Substitutions in a minibinder against a DUF1033 family protein

The target is a DUF1033 family protein from Bacillaceae, and the sequence used here may be one domain of it.

Target sequence: MILYQMKNLVQFIRRIRRCIFMASYSVIRMSGEAEPWWFFSDWEKDITEKMEFTNEKEAFEQFLALVRELSGEYKNRKQKKNTVAFWDEGEKVFCESCDDDLQIYHGLILMDGKDLKVFTNEEKQELQTVMENVVPR

The starting minibinder, of 73 residues: QFPFTLGNHDVTVDVFLIEPKDPDGKFYVLFILEVQNKKTGSPIRYTKKVLVDNPEEILEMAEKMVKKVIKIQ

Structure prediction before any mutation:
Amino acid sequence: MILYQMKNLVQFIRRIRRCIFMASYSVIRMSGEAEPWWFFSDWEKDITEKMEFTNEKEAFEQFLALVRELSGEYKNRKQKKNTVAFWDEGEKVFCESCDDDLQIYHGLILMDGKDLKVFTNEEKQELQTVMENVVPR
Amino acid sequence: QFPFTLGNHDVTVDVFLIEPKDPDGKFYVLFILEVQNKKTGSPIRYTKKVLVDNPEEILEMAEKMVKKVIKIQ
Repeated sequence: MILYQMKNLVQFIRRIRRCIFMASYSVIRMSGEAEPWWFFSDWEKDITEKMEFTNEKEAFEQFLALVRELSGEYKNRKQKKNTVAFWDEGEKVFCESCDDDLQIYHGLILMDGKDLKVFTNEEKQELQTVMENVVPR
Repeated sequence: QFPFTLGNHDVTVDVFLIEPKDPDGKFYVLFILEVQNKKTGSPIRYTKKVLVDNPEEILEMAEKMVKKVIKIQ
């Protein structure tokens, strides 16, 4: 793997700084034609926003805050594994090759490094509470 | 790439132009922010890809993102 830090002195200094910042946890937002739990080979193309944390508790708290926010914004939601999808029926994109409209999903993922974070029983309960109690406006 | 300090936070902003997906003059911009609270030392790296049709809005977008990330801390 070739590192960009060798091509530009300013970018090299910034990349060294970023390499020292080793994020262990990522809260990822996605938008695309598939739910977040599929992880097709090109799934990262749909990432719209990512927050990387070194602290697990801060990452989980931010993940929950986003679940609550999106639960208020979209009429439909579904959790599978440790990912959550949100959508409104009217938000679709025409797929000419399919000759049909495809549903747009907004996904939330919490990663521990390159893997889905394994939730403790307490974390599972907190997520379930938010998913059940926050209603769309 | 704009390093600066805002209150108790050290902030670095990098902005990258990605090839346009739309020939109508729109283009994707990748924002990468690193925000570190001087008090706690807990860094956050925030990455966002945005479709932009007016490049004059990029600075305003970056400012809003910095404020958003600072609120998390």

The site centres on a target strand running from Thr48 to Phe53, with the loop residue Thr54 just beyond and helical surfaces nearby. At the outset, the binder's fourth strand pairs with this strand, while its helix contributes Lys68 and Ile72. Every structure and every effect on binding described here is computed, not measured. Each step is made on the current lead, the best design so far, and compared with it.

1. Changing proline 43 to alanine raises predicted affinity. In the binder's fourth strand, proline rested against target Phe21 and Thr54; alanine instead hydrogen-bonds to Thr54 through its backbone. Proline lacks an amide hydrogen, so its removal plausibly extends the strand pairing. The pose shifts, and binder Ser42 gains a hydrogen bond to target Glu58 and binder Lys48 a salt bridge to target Glu49. This design becomes the current lead.

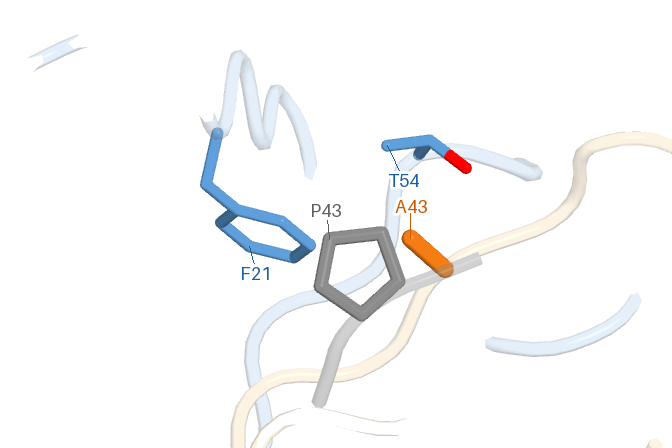
Proline 43 to alanine beside target Phe21 and Thr54, with the old side chain gray, the new one orange and target residues blue. Here and below, any dashes link polar atoms that lie close in one sampled model; the discussion ignores those that don't recur across predictions.

2. With arginine 45 to histidine, computed binding goes down. Histidine keeps the fourth strand's backbone pairing with target Glu52 and touches target Ile20, but offers Glu52 a hydrogen bond in place of a salt bridge. The shorter, largely neutral side chain probably complements this carboxylate less well. Arginine stays.

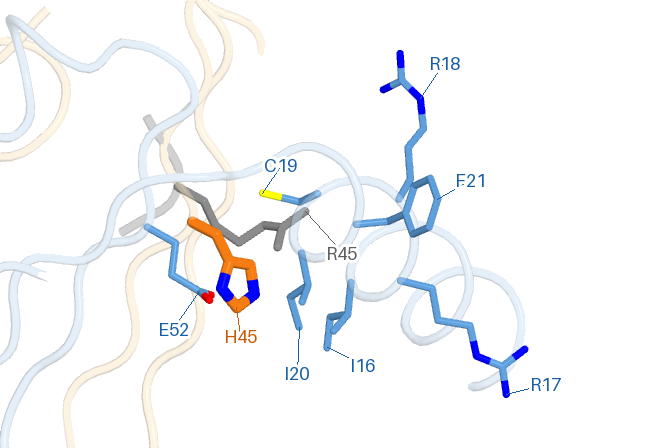
Arginine 45 to histidine, with target Ile16 to Phe21 and Glu52.

3. Proline 3 to valine, together with threonine 12 to serine, scores above the current lead in predicted binding. Neither position had a steady contact. Now Val3, in the first strand, packs against target Leu9 and Phe12, and Ser12, in the second, meets Phe12. In the shifted pose, binder Asp10 reaches target Phe12 and Arg15, and binder Glu34 reaches target Ile16. Covering this hydrophobic helical face may explain the gain, though neither substitution is isolated. Both are carried forward.

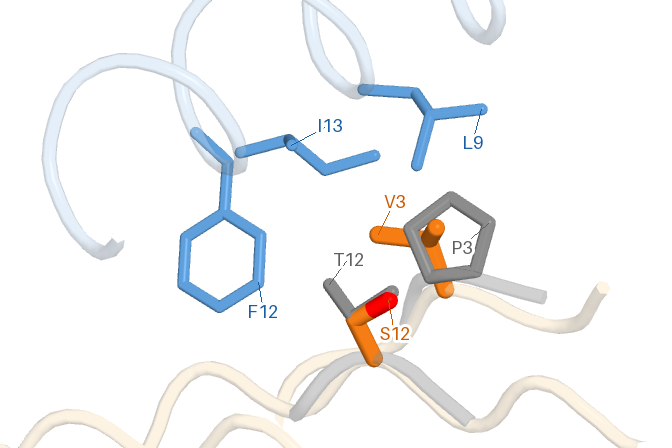
Proline 3 to valine and threonine 12 to serine near target Leu9, Phe12 and Ile13, with the old binder laid onto the new pose.

4. Tyrosine 46 to tryptophan leaves predicted affinity about level. Either ring, projecting from the fourth strand, hydrogen-bonds to target Glu49 and lies against Glu49 and Met51. The larger one seems to fit, although the binder's helix loses touch with Met51. Tyrosine is retained.

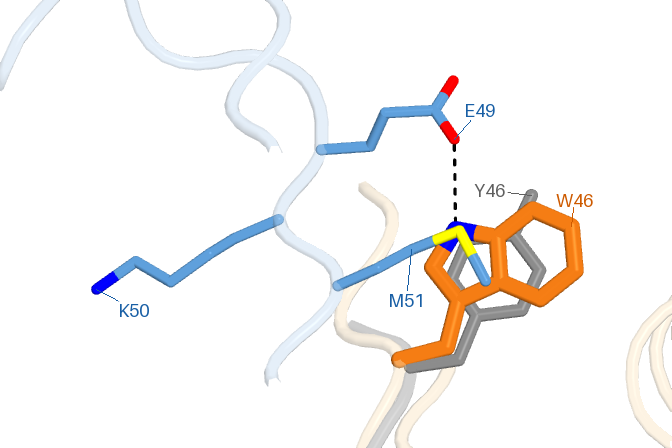
Tyrosine 46 to tryptophan, with target Glu49, Lys50 and Met51.

5. Arginine 45 to histidine, made on the newer lead, gives lower predicted affinity. Histidine preserves the packing against target Ile20 and Glu52 and removes a positive charge from beside target Arg17, but forfeits the Glu52 salt bridge. That bridge apparently outweighs the nearby repulsion, and arginine remains.

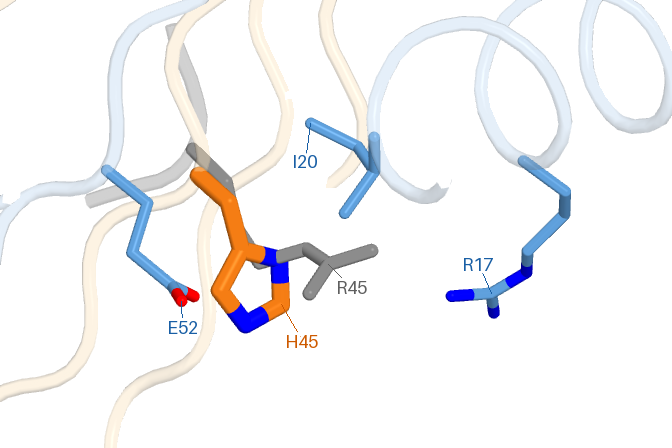
Arginine 45 to histidine among target Arg17, Ile20 and Glu52.

6. Computed binding is essentially unchanged by glutamine 36 to leucine. This third-strand glutamine hydrogen-bonds to target Arg15 and touches Ile16. Leucine contacts target Phe12 and Ile16, while binder Asp10 loses its salt bridge to Arg15. Added nonpolar contact may offset the polar losses; the current lead stands.

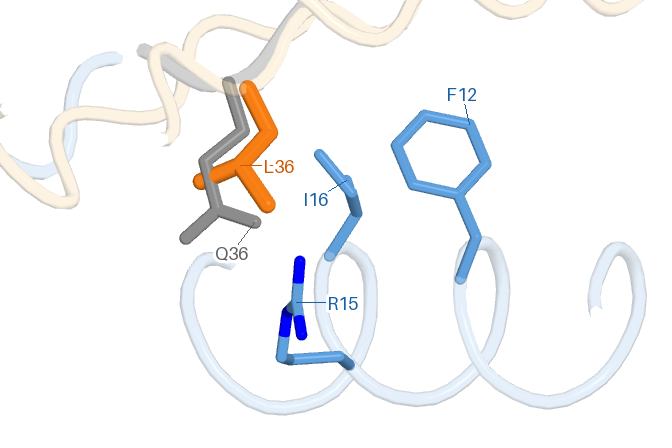
Glutamine 36 to leucine, with target Phe12, Arg15 and Ile16.

7. Lysine 68 to glutamate scores about even with the current lead in predicted binding. From the binder's helix, lysine leans on target Met51, whereas glutamate only grazes Met51 and Gln62. Tolerance of a charge reversal suggests that this position contributes little. The substitution is not adopted.

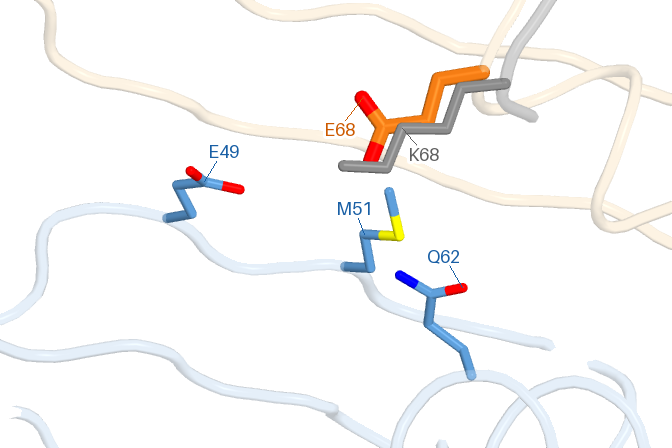
Lysine 68 to glutamate near target Glu49, Met51 and Gln62.

8. After glutamate 34 to glutamine, predicted affinity is much the same. The third-strand side chain still lies against target Ile16 but loses its salt bridge to target Arg17. Binder Arg45 also no longer sits close to Arg17, so a lost attraction and a relieved repulsion may cancel. Glutamate is kept.

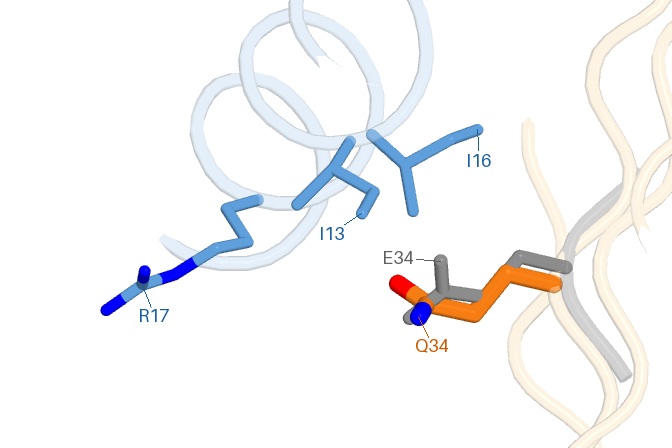
Glutamate 34 to glutamine, with target Ile13, Ile16 and Arg17.

9. Computed binding goes down with tyrosine 46 to glutamate. Packing against target Glu49 and Met51 persists, but the hydrogen bond to Glu49 gives way to neighbouring negative charges. The pose shifts, and binder Asp10 and Ser12 lose contacts with the target helix. Since tryptophan is tolerated, repulsion and the loss of an aromatic donor are likely causes. Tyrosine stays.

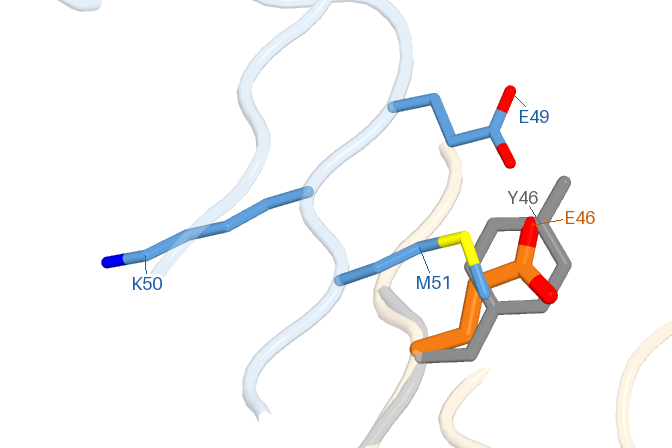
Tyrosine 46 to glutamate beside target Glu49, Lys50 and Met51, with the old binder laid onto the new pose.

10. Threonine 47 to glutamate and methionine 61 to glutamate together make no clear difference to predicted affinity. Position 47, in the fourth strand, keeps its backbone bond to target Lys50, although its new charge lies near target Glu52. Helical position 61 has no steady target contact in either form. A bond made through the backbone presumably depends little on the side chain. Neither is retained.

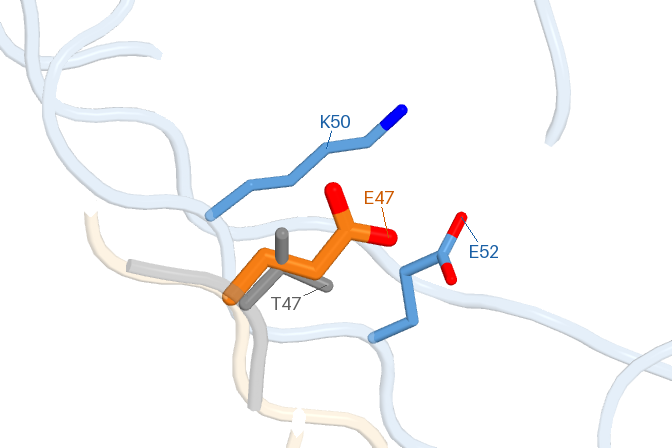
Threonine 47 to glutamate, with target Lys50 and Glu52.

11. Combining tyrosine 46 to tryptophan with threonine 47 to glutamate holds computed binding roughly steady. Tryptophan reproduces the tyrosine's contacts with target Glu49 and Met51, and glutamate again pairs with target Lys50 while approaching Glu52. Binder Lys48 loses its salt bridge to Glu49, as in steps 4 and 10, suggesting that this bridge is dispensable. The current lead is unchanged.

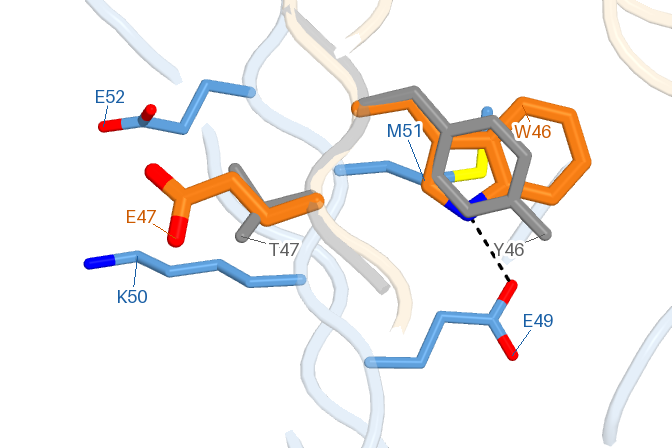
Tyrosine 46 to tryptophan and threonine 47 to glutamate along target Glu49 to Glu52.

12. Isoleucine 44 to valine yields a comparable predicted affinity. Both branched side chains pack from the fourth strand onto target Phe53, so isoleucine's extra carbon appears unnecessary. Binder Ile72 and Gln73 gain contact with target Glu58, without evident benefit. Isoleucine remains.

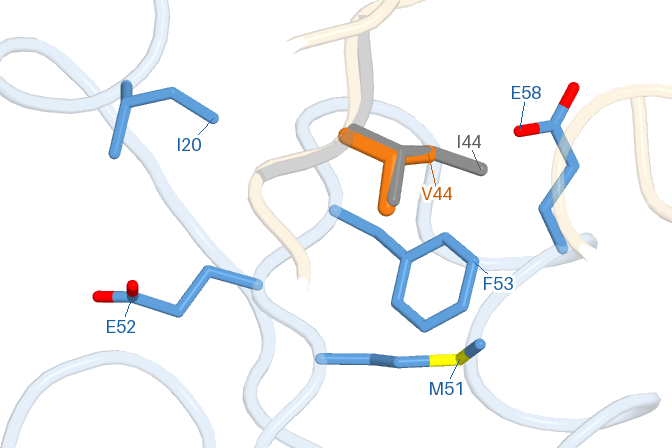
Isoleucine 44 to valine, with target Ile20, Met51, Glu52, Phe53 and Glu58.

13. For valine 11 to isoleucine, computed binding hardly moves. This second-strand position only brushes target Phe12 with either residue, so the added bulk seems to find no useful surface. Valine is kept.

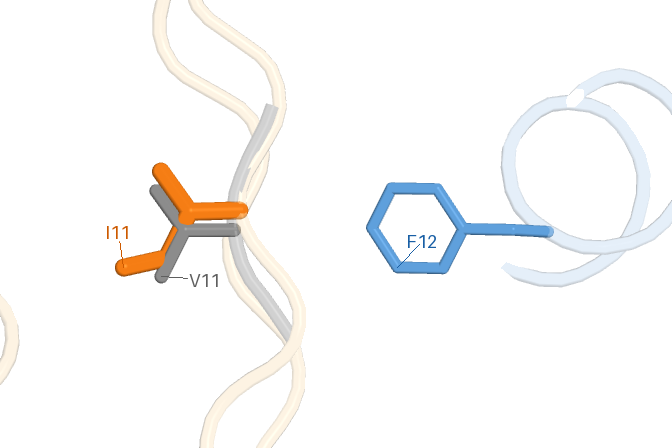
Valine 11 to isoleucine near target Phe12.

14. Predicted affinity is higher with glutamine 1 to asparagine. At the binder's amino terminus, glutamine made only glancing contact with target Leu9 and Ile13, and the shorter asparagine has no steady partner. The contacts do not explain the gain. This design becomes the current lead.

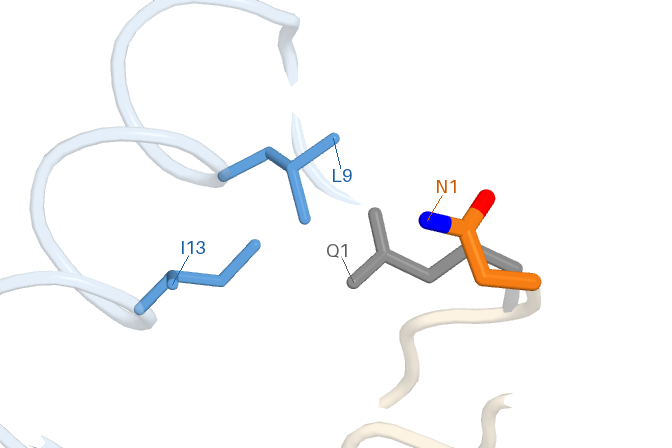
Glutamine 1 to asparagine, with target Leu9 and Ile13.

15. Glutamine 36 to leucine, now in the Asn1 background, scores alongside the current lead in predicted binding. Leucine replaces the hydrogen bond to target Arg15 with packing and keeps contact with Ile16, while binder Glu34 loses its salt bridge to target Arg17. As in step 6, polar and nonpolar contact look interchangeable here. Glutamine stays.

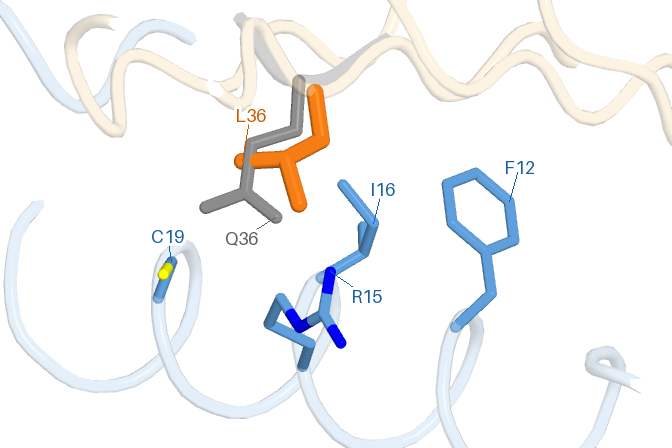
Glutamine 36 to leucine among target Phe12, Arg15, Ile16 and Cys19.

16. Valine 35 to isoleucine, paired with alanine 43 to valine, lowers predicted affinity. Third-strand position 35 loses its faint contact with target Ile16; Val43 keeps the hydrogen bonds to target Thr54 and adds packing there. The pose shifts, separating binder Val3 from target Leu9 and breaking the bonds of binder Asp10 and Gln36 to target Arg15. Added bulk may disturb the fit, but neither substitution can be blamed alone. Both are dropped.

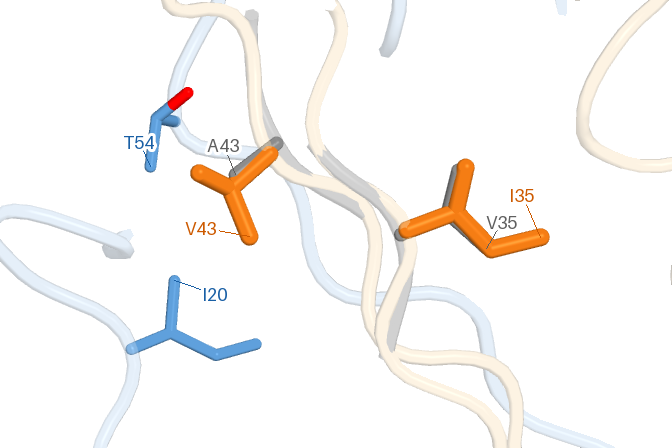
Alanine 43 to valine and valine 35 to isoleucine, with target Ile20 and Thr54 and the old binder laid onto the new pose.

17. With lysine 26 to leucine and tyrosine 46 to tryptophan, computed binding stays about where it was. Loop position 26 has no steady target contact before or after. Tryptophan maintains the hydrogen bond to target Glu49 and the packing on Met51, which perhaps compensates for the binder's helix losing contact with target Met51 and Phe53. Neither is carried forward.

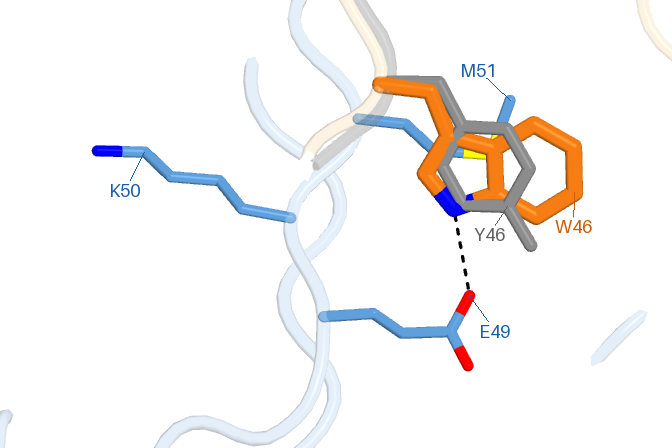
Tyrosine 46 to tryptophan beside target Glu49, Lys50 and Met51.

18. Arginine 45 to histidine with threonine 47 to glutamate scores far below the current lead in predicted binding. Backbone pairing survives, but the salt bridge to target Glu52 is lost. In a shifted pose, binder His45, Glu47 and Glu34 all engage target Arg18, while binder Val3 and Asp10 leave the target's Leu9 and Phe12 patch. Glu47 was tolerated alongside Arg45, so the arginine may have buffered its charge near Glu52. The pair is discarded.

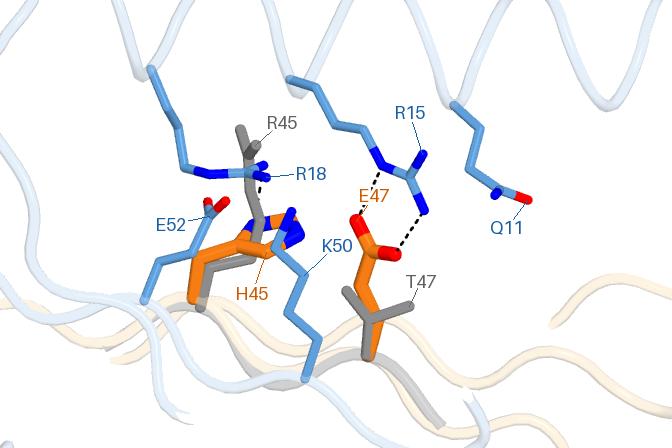
Arginine 45 to histidine and threonine 47 to glutamate, with target Gln11, Arg15, Arg18, Lys50 and Glu52 and the old binder laid onto the new pose.

19. Computed binding goes down for arginine 45 to tryptophan. The ring packs against target Arg18, Ala23 and Glu52 and the backbone bond holds, but the salt bridge and the contact with target Ile20 disappear. The pose shifts, taking binder Val3 off target Leu9 and Phe12. As with histidine, ring packing seems a poor replacement for the positive charge. Arginine is retained.

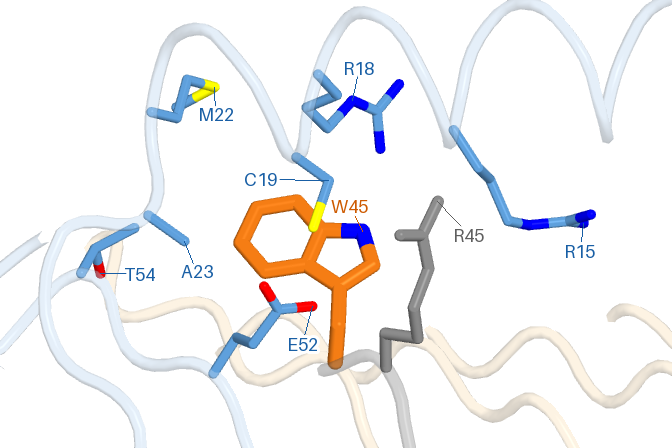
Arginine 45 to tryptophan near target Arg15, Arg18, Cys19, Met22, Ala23, Glu52 and Thr54, with the old binder laid onto the new pose.

The best design overall is that of step 14, carrying Asn1, Val3, Ser12 and Ala43. Its predicted binding is far above that of the start, and its interface is modelled with confidence.

Final sequence: NFVFTLGNHDVSVDVFLIEPKDPDGKFYVLFILEVQNKKTGSAIRYTKKVLVDNPEEILEMAEKMVKKVIKIQ

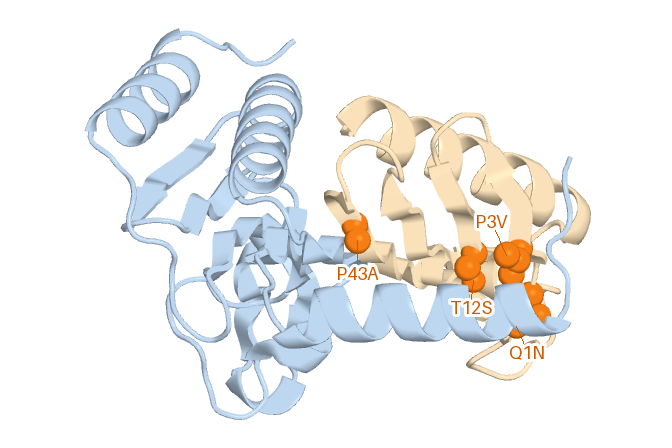
The whole final complex, with the target pale blue, the binder pale orange and the side chains that differ from the start as orange spheres.

The predictions favor a binder whose fourth strand pairs with the target through the backbone at positions 43, 45, 47 and 49. Position 43 does better as alanine than as proline. Position 45 favors arginine, long and positive, opposite target Glu52, and position 46 an aromatic hydrogen-bond donor, tyrosine or tryptophan, over target Glu49 and Met51. Isoleucine or valine at 44 suits target Phe53, with binder Ile72 packing alongside.

The predictions also favor covering the target's helical Leu9, Phe12 and Ile16, as obtained with binder Val3 and Ser12 together and supported by Asp10, Glu34 and Gln36. Positions 34, 36 and 68 tolerate the alternatives tried, and the preference for Asn1 remains unexplained. The changes to avoid are histidine or tryptophan at 45, above all histidine with glutamate at 47; glutamate at 46; and the joint enlargement of 35 and 43, which is one of several changes modelled to loosen the binder's hold on the target helix.